Client: The target is a YlbF family regulator from an Oscillospiraceae bacterium.

Target sequence: MEIMELARELGNMLKKTDVMKRAQAAEAAFQADSALQADISEYNAQQQAISSTEDEAFRTAIKERIDSLYDKIIGYPAYVEYLRANEEVSRLMNDVNEEINFAITGEHSSCGGNCSSCGGCH

Starting binder: MKRYERLIEEAERLVENGASREEVERFKEEAVRALSGKNALIASYYISDMRDYAEVAQGKVEVLEEKREAARRLYGRALQKLINLLRKLD

Computed backbone of the complex, before any changes:
């Protein structure tokens, strides 16, 4: 079996995990929340506006609006779930990478090379 | 009556009446017409904060409960920023 065929099969298996299914559902809910998306859109626009503004009072007002938008955005359940689901994906991908590294080196990197349980696996 | 006293009274009346989104947007348009340049934009930001916090406090936007609980207080803060701006211009 070619290495690229194995990589595709691994991707197909990852897609079926509960972690990846959660992330797909979280992404869909995140994009479908129109109030959340409108707030993110304004947040991005105000970030661009503050970078081009030199008037101190104007910059202060824009900064205050940015802070208000950020506070509201992090309070959306769809945003929180989106972040949490992606953290789980990152953890899964780190575990996958660790298994690949173990197959290449014969050692688990989390043991630091000095762990007797890992060293006993030679 | 001071130049912006009517706007200040209208803002305070909107809070007391539990203003709808449409009422706040009409107020924002009125405030922007009464002001000019950067002051119109600054006022519009404070009024947008008022609108957003009122909608959170009224349960019209789904947010985490701690954000809903704080929204009335933050509404008052945005209102005070607007009032301070208007009084500085008088």

Consultant: All structures and binding outcomes here are computed predictions, not measurements.

Client: What does Y45F do? Binder Tyr45 hydrogen-bonds to target Gln46 and rests against Ala61, Ile62 and Arg65.

Consultant: It is predicted to be advantageous, and this mutant becomes the parent. Phe45 gives up the hydrogen bond and lies against target Phe58, Ala61 and Arg65. This largely nonpolar patch probably suits a ring without a hydroxyl.

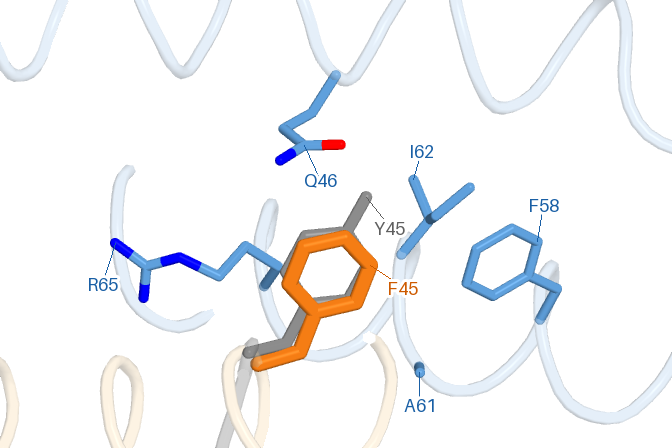
Y45F, with the old side chain gray, the new one orange, and target Gln46, Phe58, Ala61, Ile62 and Arg65 blue. Each close-up shows one of several predicted models, with close polar atoms joined by dashes; the discussion ignores those that don't recur across predictions.

Client: And E55Q? In this parent, binder Glu55 forms a salt bridge with target Lys72.

Consultant: A predicted loss, so the parent stays. No reliable bound arrangement emerges. Glutamine is similar in size but neutral, suggesting that the charge matters.

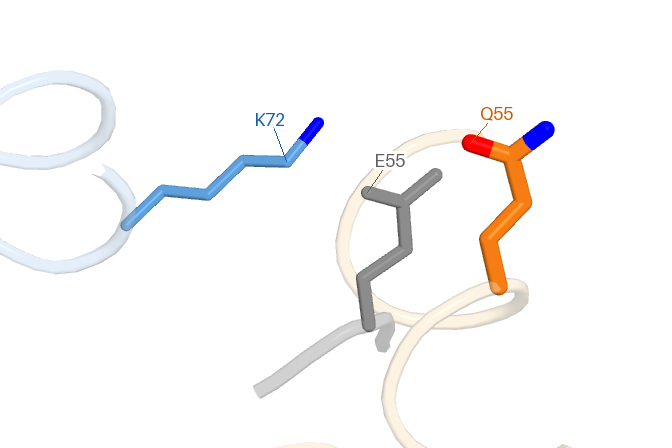
E55Q beside target Lys72.

Client: What about V56D? Binder Val56 leans on the same lysine.

Consultant: It is predicted to be severely damaging, leaving the binder's placement uncertain. Although aspartate could pair with lysine's charged tip, valine probably serves better against its hydrocarbon stem.

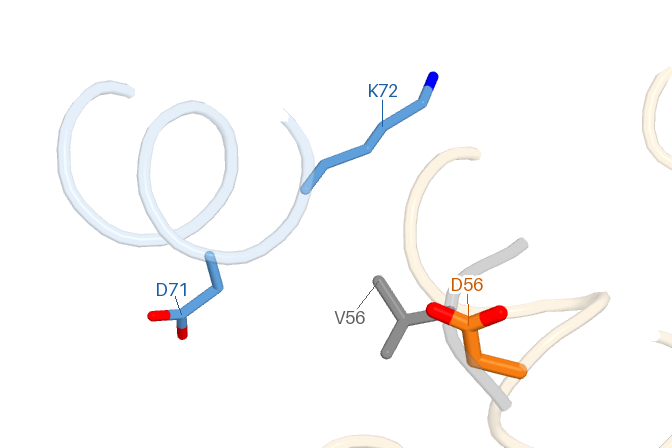
V56D overlaid on the parent's pose, near target Asp71 and Lys72.

Client: How does E55A fare, replacing the glutamate paired with target Lys72?

Consultant: The predicted loss is large, with no dependable complex. Alanine lacks both charge and reach, which may be why it fares worse than glutamine.

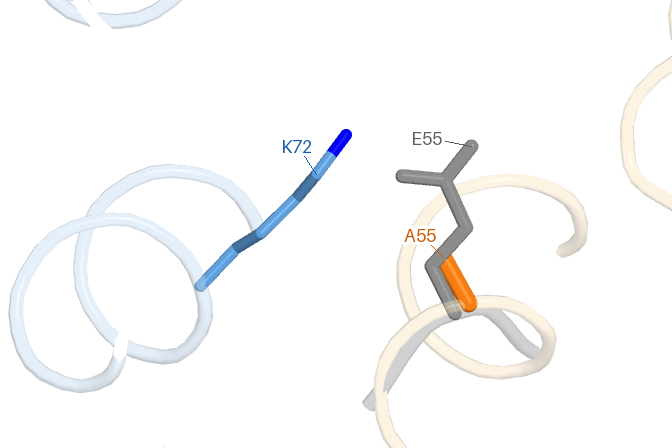
E55A overlaid on the parent's pose, near target Lys72.

Client: And E55K, at that same salt bridge?

Consultant: Another large predicted loss, without a trustworthy pose. Lysine would presumably repel target Lys72. All three replacements point to a need for negative charge, and Glu55 stays.

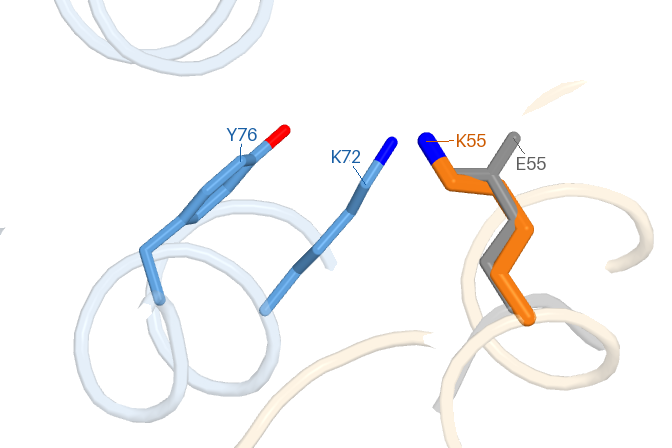
E55K in the parent's pose, with target Lys72 and Tyr76.

Client: What of R21D+D52L+V56D? Binder Arg21 sits near target Lys72, Val56 touches it, and Asp52 bridges to it and to target Arg65.

Consultant: Together they are predicted to be very damaging, and no clear interface forms. V56D is harmful alone and could suffice. Removing Asp52's salt bridges may add to the cost.

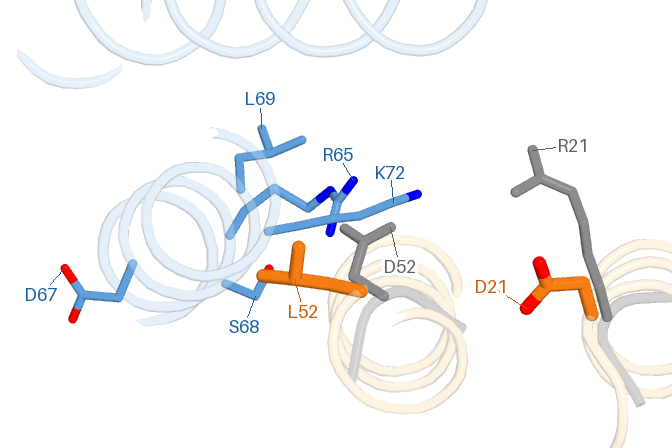
D52L and R21D in the parent's pose, with target residues including Arg65 and Lys72.

Client: And R21Q+L41W+Y53D? Binder Arg21 neighbors target Lys72, while Leu41 contacts target Phe58 and Tyr53 target Ser68.

Consultant: This mutant brings a large predicted loss and cannot be placed reliably. Tryptophan may crowd Phe58, or aspartate may be repelled by target Asp67 and Asp71, but the effects cannot be separated.

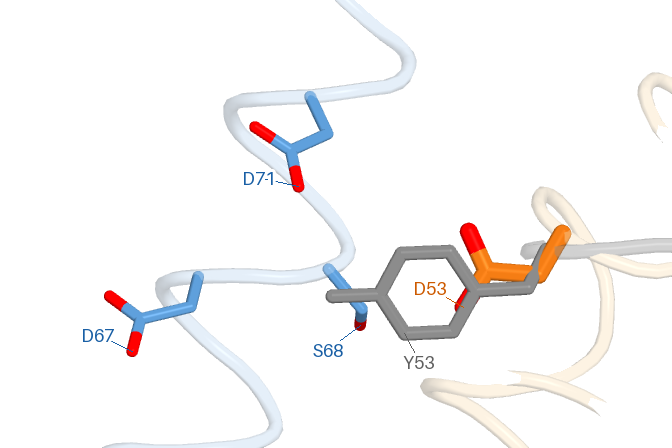
Y53D superimposed on the parent's pose, by target Asp67, Ser68 and Asp71.

Client: What happens with S48D+D49N+L85F? Binder Ser48 touches target Arg65 and makes a backbone hydrogen bond to it. Binder Asp49 pairs with that arginine and hydrogen-bonds to target Ser68, close to Glu64. Binder Leu85 has no steady contact.

Consultant: A predicted gain, and all three substitutions carry forward. Asn49 hydrogen-bonds to target Arg65 and Ser68. Asp48 rests on Arg65, though near target Glu42, and Phe85 stays uninvolved. Binder Tyr46 now meets target Ala61 and Glu64, and binder Arg77 bridges to Glu64, while binder Val61 leaves target Tyr76. Asparagine may relieve repulsion from Glu64 while preserving hydrogen bonding, but no single substitution can be credited.

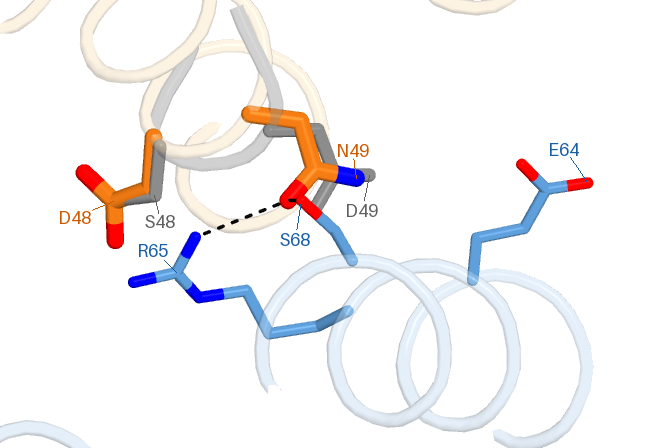
D49N and S48D with target Glu64, Arg65 and Ser68.

Client: How about K81P? Binder Lys81 makes a salt bridge with target Glu64.

Consultant: It is predicted to be highly damaging, with no convincing complex. Proline removes the charge and probably distorts the binder's fourth helix, since it cannot donate a backbone hydrogen bond.

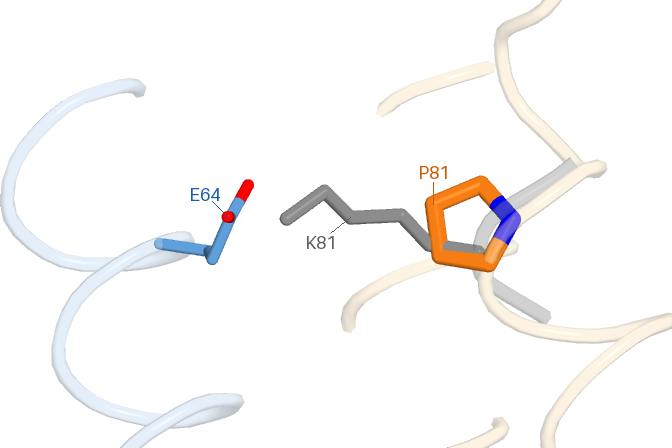
K81P overlaid on the parent's pose, opposite target Glu64.

Client: And R51Q? Binder Arg51 lies near another positive residue, target Arg65.

Consultant: That gives a predicted loss. Gln51 has no lasting target contact, and binder Tyr46 and Arg77 both let go of target Glu64. The contacts do not explain why, but removing an apparent repulsion evidently need not help.

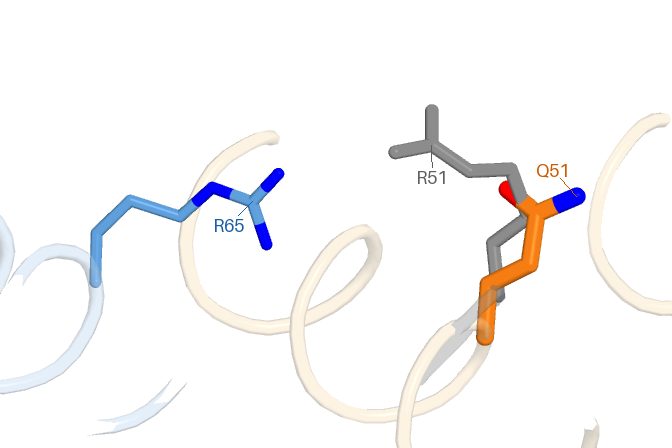
R51Q near target Arg65.

Client: What about L41S+R77Q+K81Q? Binder Leu41 touches target Phe58, and binder Arg77 and Lys81 both pair with target Glu64.

Consultant: A heavy predicted loss follows, leaving the pose unresolved. Stripping a hydrophobic contact and both salt bridges at once is the likely cause, though their shares are unknown.

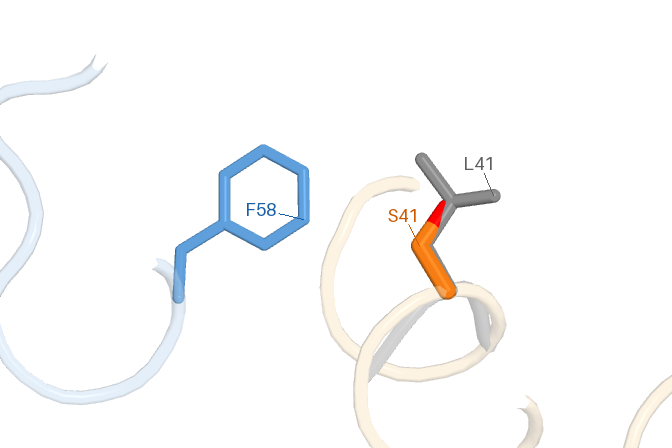
L41S in the parent's pose, beside target Phe58.

Client: And I42K? Binder Ile42 nestles against target Ala57, Phe58 and Ala61.

Consultant: Lysine is predicted to be severely damaging, and no credible interface remains. It probably forces a charge onto a nonpolar patch that cannot compensate for the water it must shed.

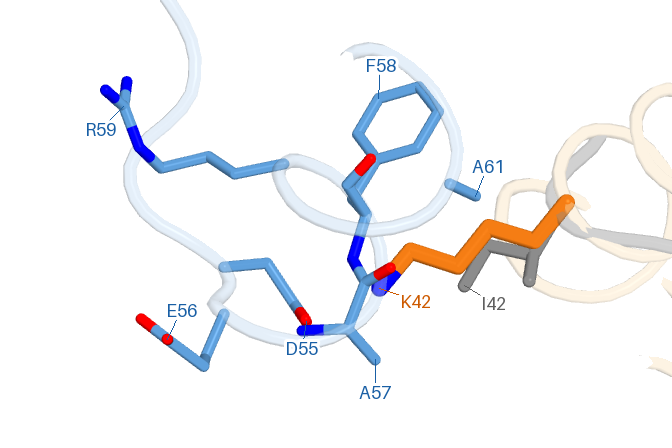
I42K superimposed on the parent's pose, with target residues including Ala57, Phe58 and Ala61.

Client: What does K67T do? Binder Lys67 only grazes target Asp71 and Gly75.

Consultant: It is predicted to be advantageous and joins the parent. Thr67 settles against Gly75, where a short side chain may fit the exposed backbone better. Binder Asn49 and Tyr53 gain packing against target Ser68, and Val56 against target Lys72, although binder Arg77 loses its salt bridge.

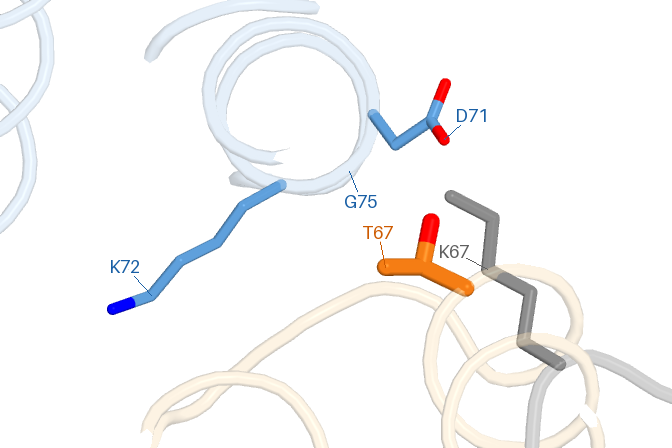
K67T with target Asp71, Lys72 and Gly75.

Client: And L74F? Binder Leu74 just brushes target Asp71.

Consultant: The result is a large predicted loss. Phe74 is equally marginal against Asp71, so contacts offer no explanation. The rigid ring might disturb the binder's own packing.

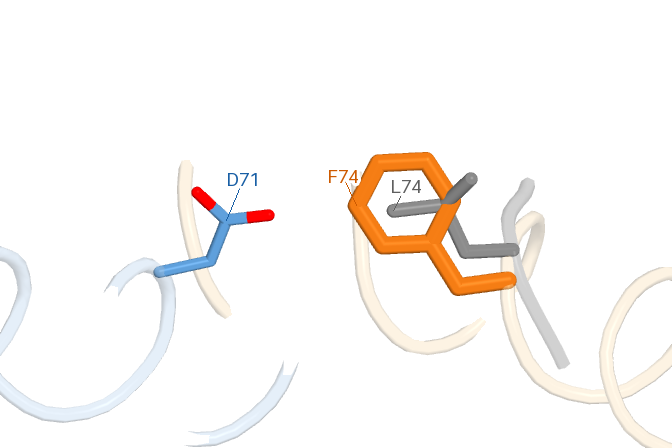
L74F beside target Asp71.

Client: How does I42L+Y46F+D52E fare? Binder Ile42 covers target Ala57, Phe58 and Ala61, Tyr46 meets target Ala61 and Glu64, and Asp52 pairs with target Arg65.

Consultant: Though each substitution is conservative, the set is predicted to be very damaging, with no settled pose. Branching, a hydroxyl or side-chain length may matter, but this mutant cannot tell us which.

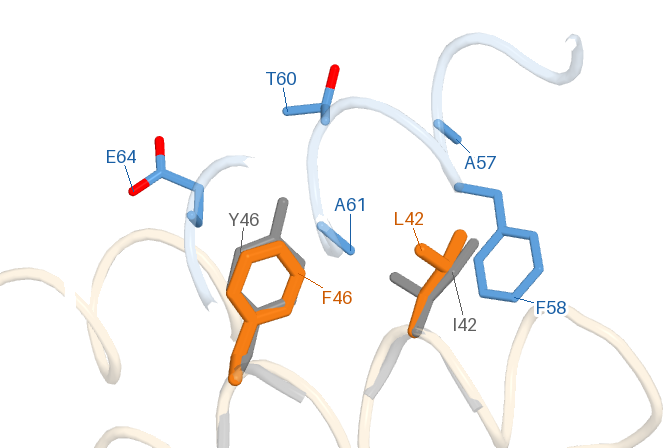
I42L and Y46F in the parent's pose, with target residues including Phe58, Ala61 and Glu64.

Client: And L41I+L64I+L74M? Binder Leu41 contacts target Phe58, loop residue Leu64 shares a backbone hydrogen bond with target Gly75, and Leu74 skims target Asp71.

Consultant: This is a predicted gain, and all three are kept. Ile41 still meets Phe58. Ile64 retains the backbone bond and adds packing against target Gly75 and Val80. Met74 has no stable contact, while binder Tyr53 reaches target Asp71. A snugger loop is a plausible reason, though its effect is not isolated.

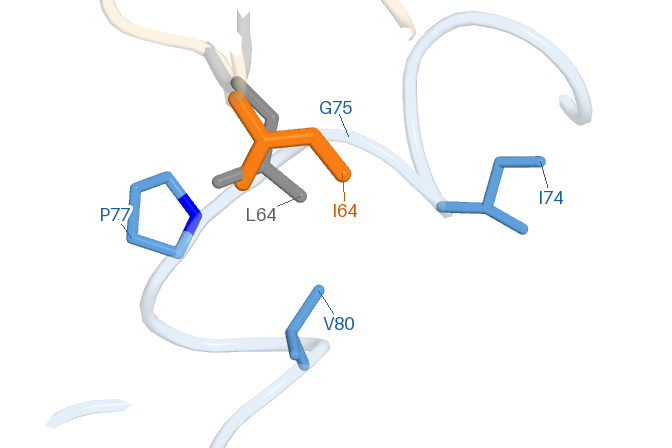
L64I with target Ile74, Gly75, Pro77 and Val80.

Client: Which design comes out best overall?

Consultant: That mutant, a large predicted gain over the start, with a confidently modelled interface. It carries L41I+Y45F+S48D+D49N+L64I+K67T+L74M+L85F.

Final sequence: MKRYERLIEEAERLVENGASREEVERFKEEAVRALSGKNAIIASFYIDNMRDYAEVAQGKVEVIEETREAARRMYGRALQKLINFLRKLD

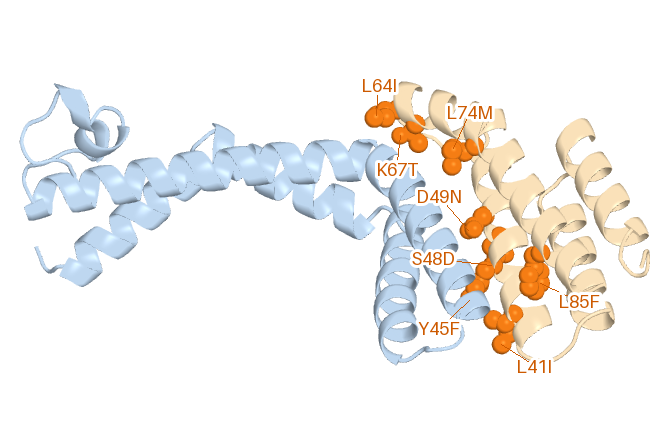
The final complex, with the target pale blue, the binder pale orange and side chains differing from the start as orange spheres.

Client: So what does this target want from a binder?

Consultant: The predictions favor a third helix that is nonpolar at one end and more polar further along. Binder Ile41, Ile42, Phe45 and Tyr46 cover the patch around target Phe58 and Ala61. Neutral Asn49 hydrogen-bonds to target Arg65 and Ser68. Acids at binder positions 52 and 55 suit the basic stretch formed by target Arg65 and Lys72, with nonpolar Val56 against the lysine and Tyr53 hydrogen-bonding to target Asp71.

At the edges, they favor binder Ile64 and Thr67 close against target Gly75, with binder Lys38 and Lys81 paired to target Asp55 and Glu64, respectively.

In the binder, they argue against lysine at 42, aspartate at 56, losing the acid at 55, glutamine at 51, phenylalanine at 74 and proline at 81.